The target was the hydrogenase maturation factor HypA from an Armatimonadota bacterium, a member of a family that helps deliver nickel to hydrogenases.

Target sequence: MHESGPAMQLLNYVLAEAKERGASRVVAIRLNLGAGTGLSPESLDLHFQHVAEGTIAEGARLDTQEVPLVYKCAECGQTTESEDRLVYCPECGQAKLAVQSGEDLQVEAVEFA

Starting sequence of the 66-residue minibinder: QNALIRYEEDKLIIRFDGKEYTFKRENILWKVKNGLARLYYKGKLVFIFDVKNGRLAILVYEPEDQ

Here is the predicted structure of the unmutated complex.
């Protein structure tokens, strides 16, 4: 398990939000999971439940939507969606892809109690 | 079969199997999965390319507005 990975980042984020609000528990987390993390929703949930043990986020439900990596090619300008990290633009063949989105996870909402 | 891909500012042009296909670039979307680049035109899958080994291609759906 990668200790500085997406599950730990998610935990730290929701705990900080809970502290700011004075919340007693984290009930549910709605998030977009980028293909760039290399995680499935099931894998993220497994890792999250492990790191959340003993915190106010223990047992929180993860409502996860997968989103692709989105690239824009700096050479030809074409946009590409991908489930995997890419080096080469499929249109022009140049190694000039810039990630536009989908590299990390993004929290959309947190339900507190 | 091999395909030749070229592009202009507003067009993608593919030469494949003795024919030339032209797509307005605003109407295309590339999706890559498992080493295969899928080209969609107006929501329909028209070509699959093997990005690992050059421009080997399969025509999936003949575009109607050629």
């Amino acid at each position: 398990m990668h200790e500085s990975g997406p599950a730990m980042q998610l935990l730290n984020y929701v705990l900080a939000e809970a502290k700011e609000r004075g919340a007693s528990r984290v009930v549910a987390i709605r998030l977009n999971l980028g293909a760039g993390t290399g995680l499935s929703p099931e894998s993220l949930d497994l890792h999250f439940q492990h790191v959340a043990e003993g915190t106010i986020a223990e047992g929180a439900r993860l409502d996860t939507q997968e989103v692709p990596l989105v690239y824009k090619c700096a050479e030809c300008g074409q946009t590409t969606e991908s489930e995997d990290r890419l080096v080469y633009c499929p249109e022009c063949g140049q190694a000039k892809l810039a990630v536009q989105s989908g590299e990390d996870l993004q929290v959309e909402a947190v339900e507190f109690a | 079969q091999n395909a030749l891909i070229r592009y202009e500012e507003d067009k993608l042009i593919i030469r494949f199997d003795g024919k030339e296909y032209t797509f307005k670039r605003e109407n295309i979307l590339w999706k890559v999965k498992n080493g295969l680049a899928r080209l969609y035109y107006k929501g329909k899958l028209v070509f699959i390319f093997d990005v690992k080994n050059g421009r080997l291609a399969i025509l999936v759906y003949e575009p109607e507005d050629q």

The site considered here comprised a target strand running from G77 to S82 and the loop residues C76, E83, D84, L86, Y88, P90, E91 and C92. All structures and outcomes were computed rather than measured, and real binding may differ. Every replacement was made in the binder, and each step was built on and compared with the best design so far.

The first step replaced W with Q at position 30, in the fourth strand, and N with K at loop position 34. The variant came out behind in the prediction. Neither it nor the starting design could be placed reliably on the target, so no contacts explained the difference, and the starting sequence was kept.

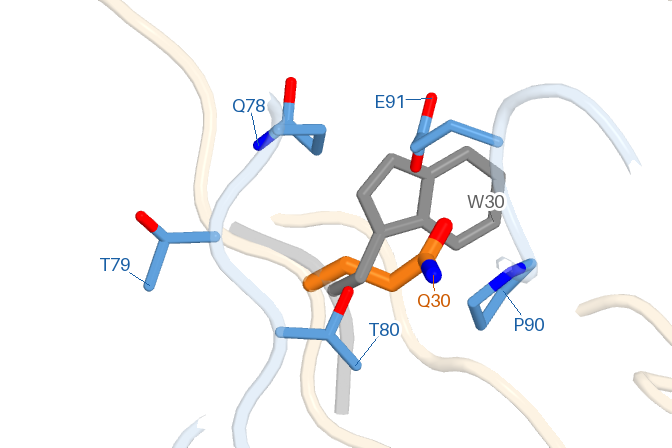
W to Q at binder position 30 near target Q78, T79, T80, P90 and E91, with the old side chain in gray, the new one in orange and target residues in blue. The close-ups each come from a single predicted structure, whose polar contacts are dashed; some don't hold up in repeat predictions, and the text doesn't count them.

Replacing L with K at position 29, in the fourth strand, and V with Q at loop position 51 was expected to enhance affinity greatly. The binder now adopted a well-defined pose, in which K29 grazed target E81 and Q51 rested against target P90. A positive charge may have suited this acidic surface better than leucine did, although the two effects could not be separated. Both replacements were carried forward.

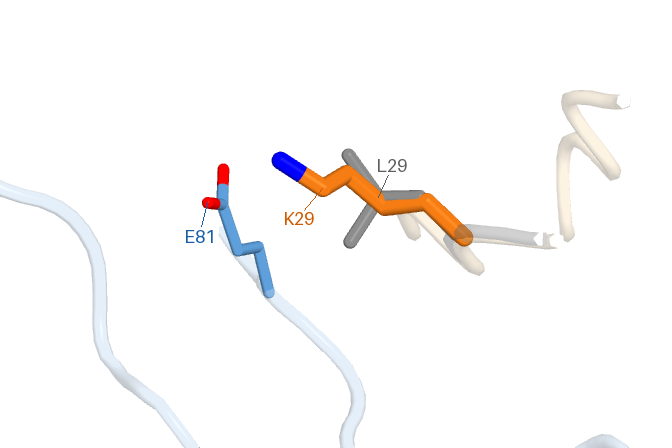
L to K at binder position 29, shown with target E81.

The next step combined Y to E at position 7, L to E at position 12, K to L at position 31 and Q to Y at position 51. The modelled interface deteriorated sharply, and the pose became uncertain. Previously, Y7 in the first strand had lain against target C76 and C92, L12 in the second against E91, and Q51 against P90, while K31 in the fourth had brushed E81. Adding negative charge near E91 and removing positive charge near E81 plausibly worked against the acidic site. The set was discarded.

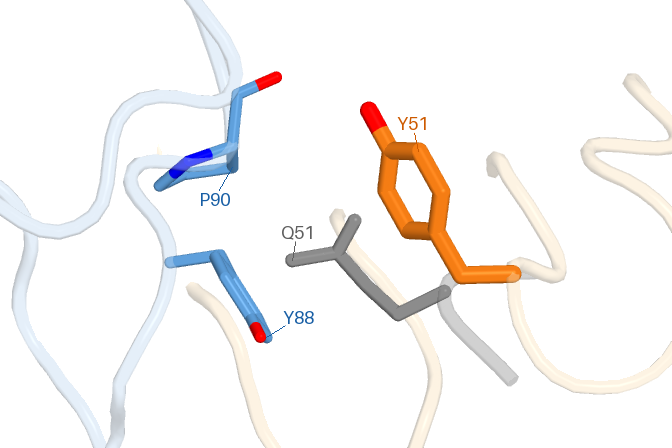
Q to Y at binder position 51, overlaid on the earlier design's pose, with target Y88 and P90.

R to K at loop position 25, made alone, was expected to reduce affinity greatly. R25 had formed a hydrogen bond to the backbone of target C76 and a salt bridge with E91, whereas the lysine variant had no dependable pose. Lysine retained the charge, which suggested that the longer reach and broad guanidinium group of arginine helped to engage both partners in this design. Arginine stayed.

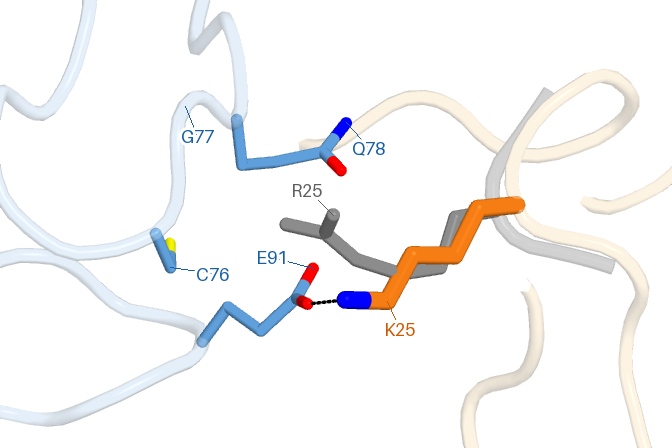
R to K at binder position 25, shown with target C76, G77, Q78 and E91.

A variant with L to F at position 12, R to Y at position 25, I to V at position 28 and N to D at position 34 came out far behind in the prediction. It could not be positioned with confidence. In the parent, L12 and R25 had both met target E91, I28 in the fourth strand had leaned on Q78, and N34 had lightly contacted D84. Tyrosine could not supply the salt bridge of R25, and D34 may have been repelled by D84, but no single cause was isolated. None was kept.

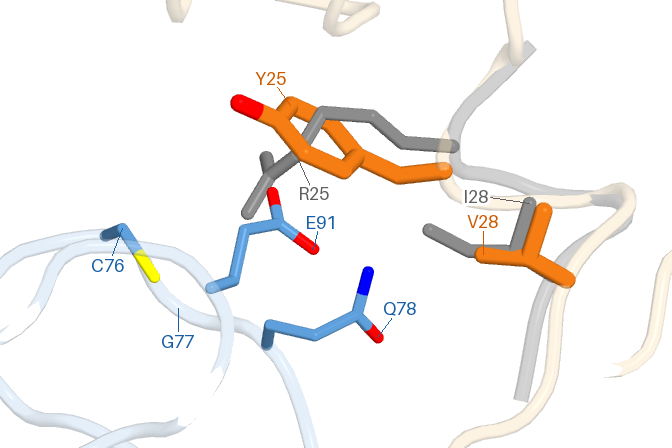
R to Y at binder position 25 and I to V at position 28, overlaid on the earlier design's pose, with target C76, G77, Q78 and E91.

With I to V at position 5, L to I at position 12, R to Y at position 25 and Q to R at position 51, the modelled interface deteriorated severely. No reliable pose remained. The original residues had all faced the target's P90–E91 loop, with I5 in the first strand touching it only faintly. Losing R25 was a likely contributor, given the result with lysine alone, and the best design so far was unchanged.

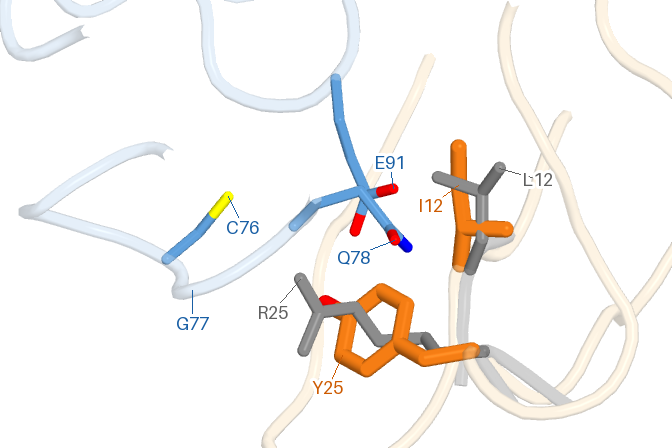
R to Y at binder position 25 and L to I at position 12, overlaid on the earlier design's pose, with target C76, G77, Q78 and E91.

L to T at position 56, in the seventh strand, was expected to enhance affinity. Neither residue made a persistent contact with the target, so the interface offered no explanation. Threonine is well suited to β-strands and may have acted through the binder's own fold. It was carried forward.

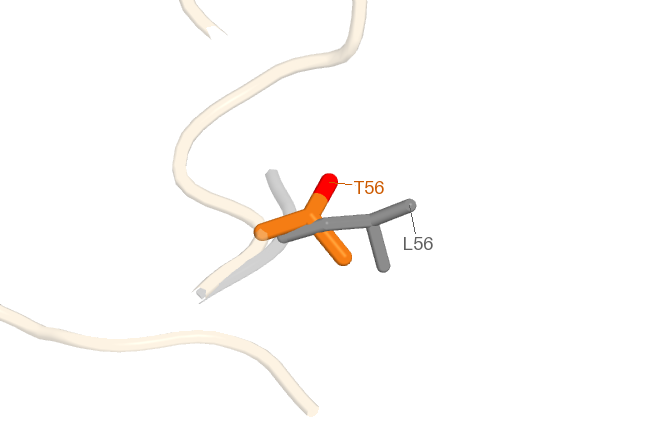
L to T at binder position 56, with no target residue close enough to be drawn.

N to L at position 34 and R to A at position 55, both in loops, left the design far behind in the prediction. N34 had only skimmed target D84, and R55 had only skimmed P90, yet the variant lost its defined pose. Such light contacts hardly accounted for this, and altered loop shape or reduced positive charge may have mattered. Both replacements were dropped.

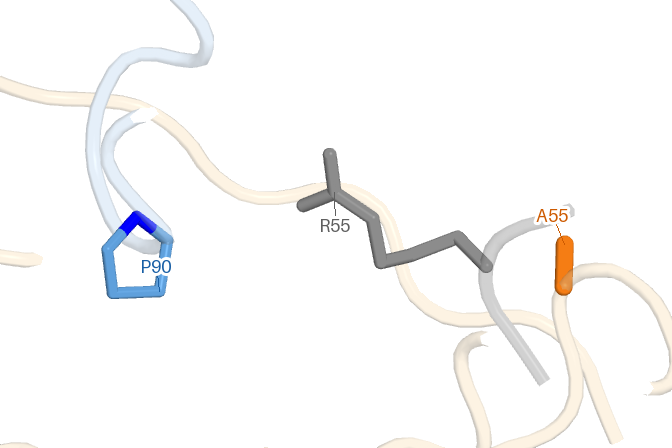
R to A at binder position 55, overlaid on the earlier design's pose, with target P90.

When I was changed to K at position 5, the modelled interface improved. Isoleucine had made only glancing contact with target P90 and E91, whereas lysine donated a hydrogen bond to the P90 backbone and lay along E91. Binder Q51 also gained a hydrogen bond to the backbone of target Y88. A long side chain with a charged tip appeared to suit the exposed carbonyl and acidic surroundings of this loop, and K5 was retained.

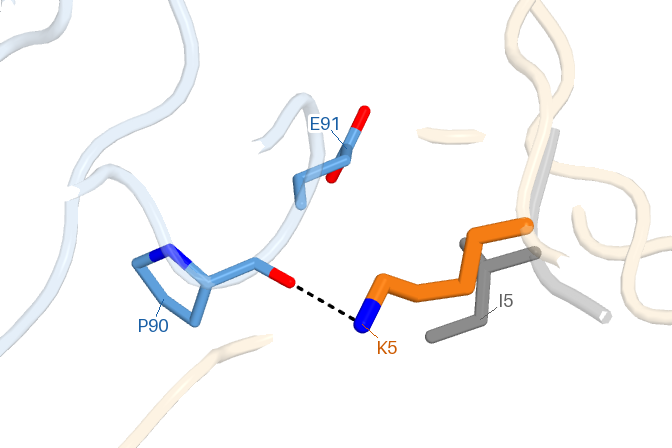
I to K at binder position 5, shown with target P90 and E91.

The following step brought together Y to S at position 7, I to V at position 14, I to T at position 58 and Y to S at position 61. It came out ahead in the prediction. Y7 had rested on target C76 and C92, while the smaller S7 sat against E91 and formed a hydrogen bond to it. Positions 14 and 58, in strands, and 61, in a loop, had no lasting target contact before or after, and Q51 lost its bond to Y88. The serine hydroxyl offered a plausible explanation, but was not tested alone. All four replacements were kept.

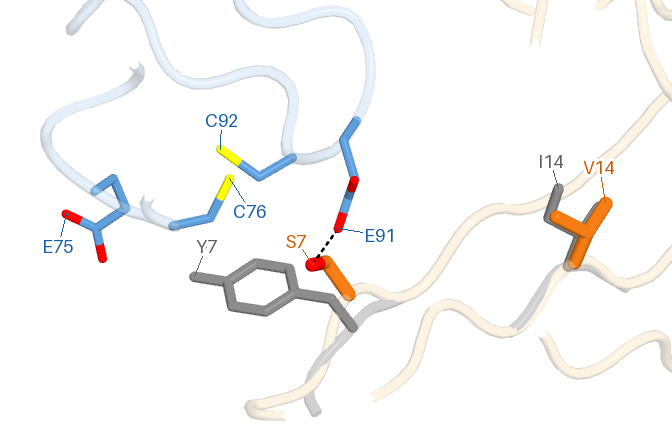
Y to S at binder position 7 and I to V at position 14, shown with target E75, C76, E91 and C92.

W to F at position 30 was predicted to reduce affinity drastically. W30 had nestled against target Q78, T80, P90 and E91, paired its backbone with that of E81, and formed a hydrogen bond to E91. With phenylalanine, the pose was no longer dependable. The smaller ring lacks the indole NH, so both coverage and hydrogen bonding probably suffered. Tryptophan was retained.

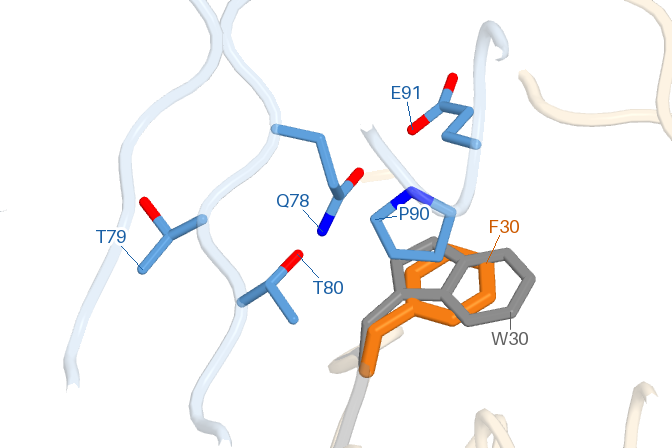
W to F at binder position 30, shown with target Q78, T79, T80, P90 and E91.

After V was replaced with I at position 32, in the fourth strand, the modelled interface deteriorated. Both residues formed backbone hydrogen bonds with target E81 and E83 and fitted against S82 and L86, and isoleucine also reached T80 and P90. The added contact brought no benefit, perhaps because the extra methyl group crowded the paired strands. Valine stayed.

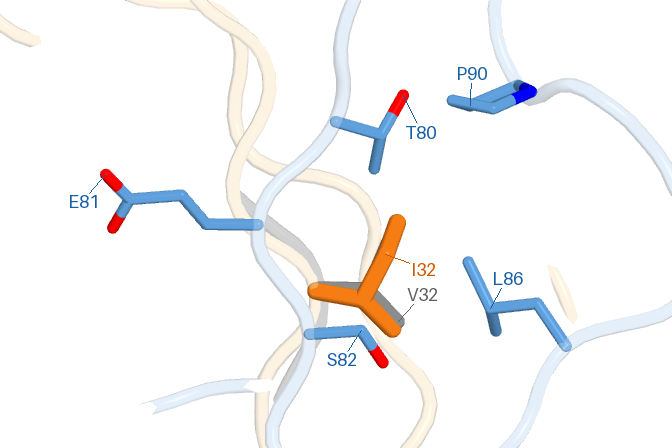
V to I at binder position 32, shown with target T80, E81, S82, L86 and P90.

K to T at position 5, I to H at position 28, K to R at position 31 and N to R at position 34 together came out behind in the prediction. H28 kept the contact of I28 with target Q78 and added a backbone hydrogen bond there and a hydrogen bond to E91. R31 turned a faint contact with E81 into a salt bridge, and R34 brushed E83 as well as D84. However, T5 lost the bond to the P90 backbone and scarcely reached E91, which may have outweighed those gains. The set was not adopted.

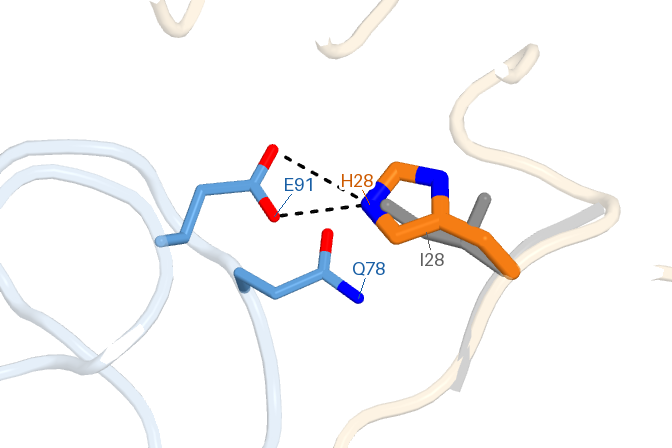
I to H at binder position 28, shown with target Q78 and E91.

Changing K to R at position 5 and I to F at position 28 was expected to reduce affinity. R5 preserved the hydrogen bond to target P90 but no longer lay against E91, while F28 contacted E91 in addition to Q78. Binder R25 exchanged its bond to the C76 backbone for one to Q78, and V32 came to touch P90. The bulkier residues may have disturbed the arrangement around E91, and neither was kept.

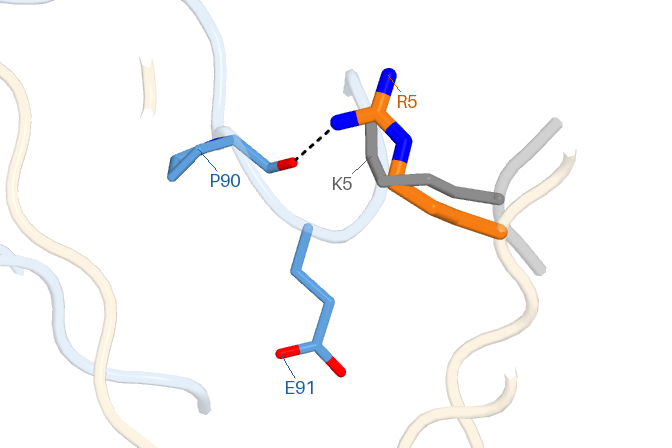
K to R at binder position 5, shown with target P90 and E91.

With K to G at position 5 and R to K at position 25, the design fell far behind in the prediction. In this background, K25 reproduced both the bond to the target C76 backbone and the salt bridge with E91. G5 lost all steady target contact, although binder R55 gained a hydrogen bond to the P90 backbone. The contacts pointed to the loss of K5, but lysine at position 25 had also fared badly alone, so either could have contributed. Both were set aside.

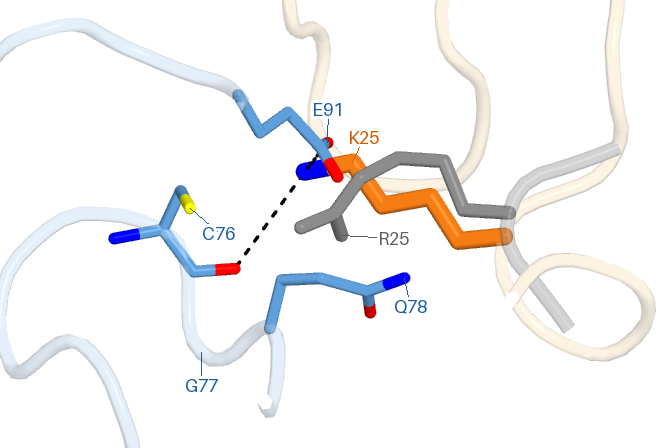
R to K at binder position 25, shown with target C76, G77, Q78 and E91.

L to Y at position 12 was expected to reduce affinity. Tyrosine rested on target E91 as leucine had, but binder K5 lost its hold on P90 and E91, and S7 lost its hydrogen bond to E91. R25 gained contact with C76 and E91 and a backbone hydrogen bond to Q78, without making up the deficit. The larger ring probably displaced its neighbours, and leucine was kept.

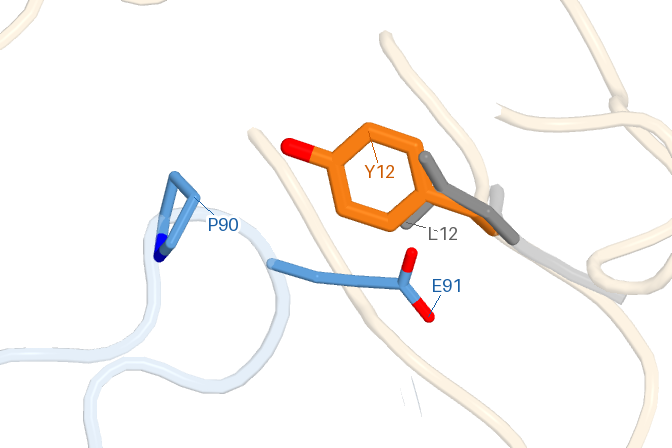
L to Y at binder position 12, shown with target P90 and E91.

Under N to D at position 27, W to F at position 30, V to I at position 32 and K to E at position 33, the modelled interface deteriorated heavily. The variant had no trustworthy pose. N27, in a loop, had made no steady contact, but W30 and V32 had paired with the target strand and K33 had lain against E83. F30 alone had already been enough to unsettle the pose, I32 had also fared worse, and the added acids may have been repelled by the site. None was adopted.

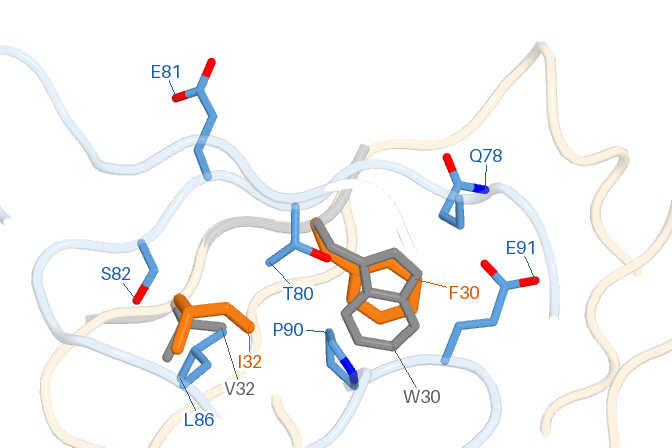
W to F at binder position 30 and V to I at position 32, overlaid on the earlier design's pose, with target Q78, T80, E81, S82, L86, P90 and E91.

The best design overall came from the tenth step and carried K5, S7, V14, K29, Q51, T56, T58 and S61. It came out far ahead of the start in the prediction, with a confidently modelled interface.

Final sequence: QNALKRSEEDKLIVRFDGKEYTFKRENIKWKVKNGLARLYYKGKLVFIFDQKNGRTATLVSEPEDQ

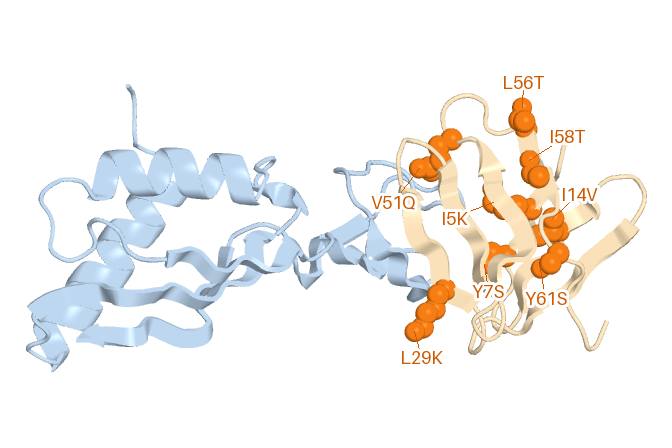
The final complex, with the target in pale blue, the binder in pale orange and side chains differing from the start as orange spheres.

The predictions favored a binder strand that paired with the target backbone at E81 and E83. Along it, they favored tryptophan at position 30 to span Q78, T80, P90 and E91, and compact valine at position 32 against S82 and L86, flanked by I28 on Q78 and K33 on E83. Around target E91, they favored hydrogen-bond donors and positive charge: arginine at position 25, reaching the C76 backbone, and lysine at position 5, reaching the P90 backbone, with leucine rather than a larger ring at position 12. S7, K29 and Q51 were supported only as parts of combined replacements. The predictions disfavored replacing W30, R25 or K5 even with close relatives, though R5 was never tried alone, as well as extra bulk at positions 12 and 32 and combinations that added acidic residues near this acidic site.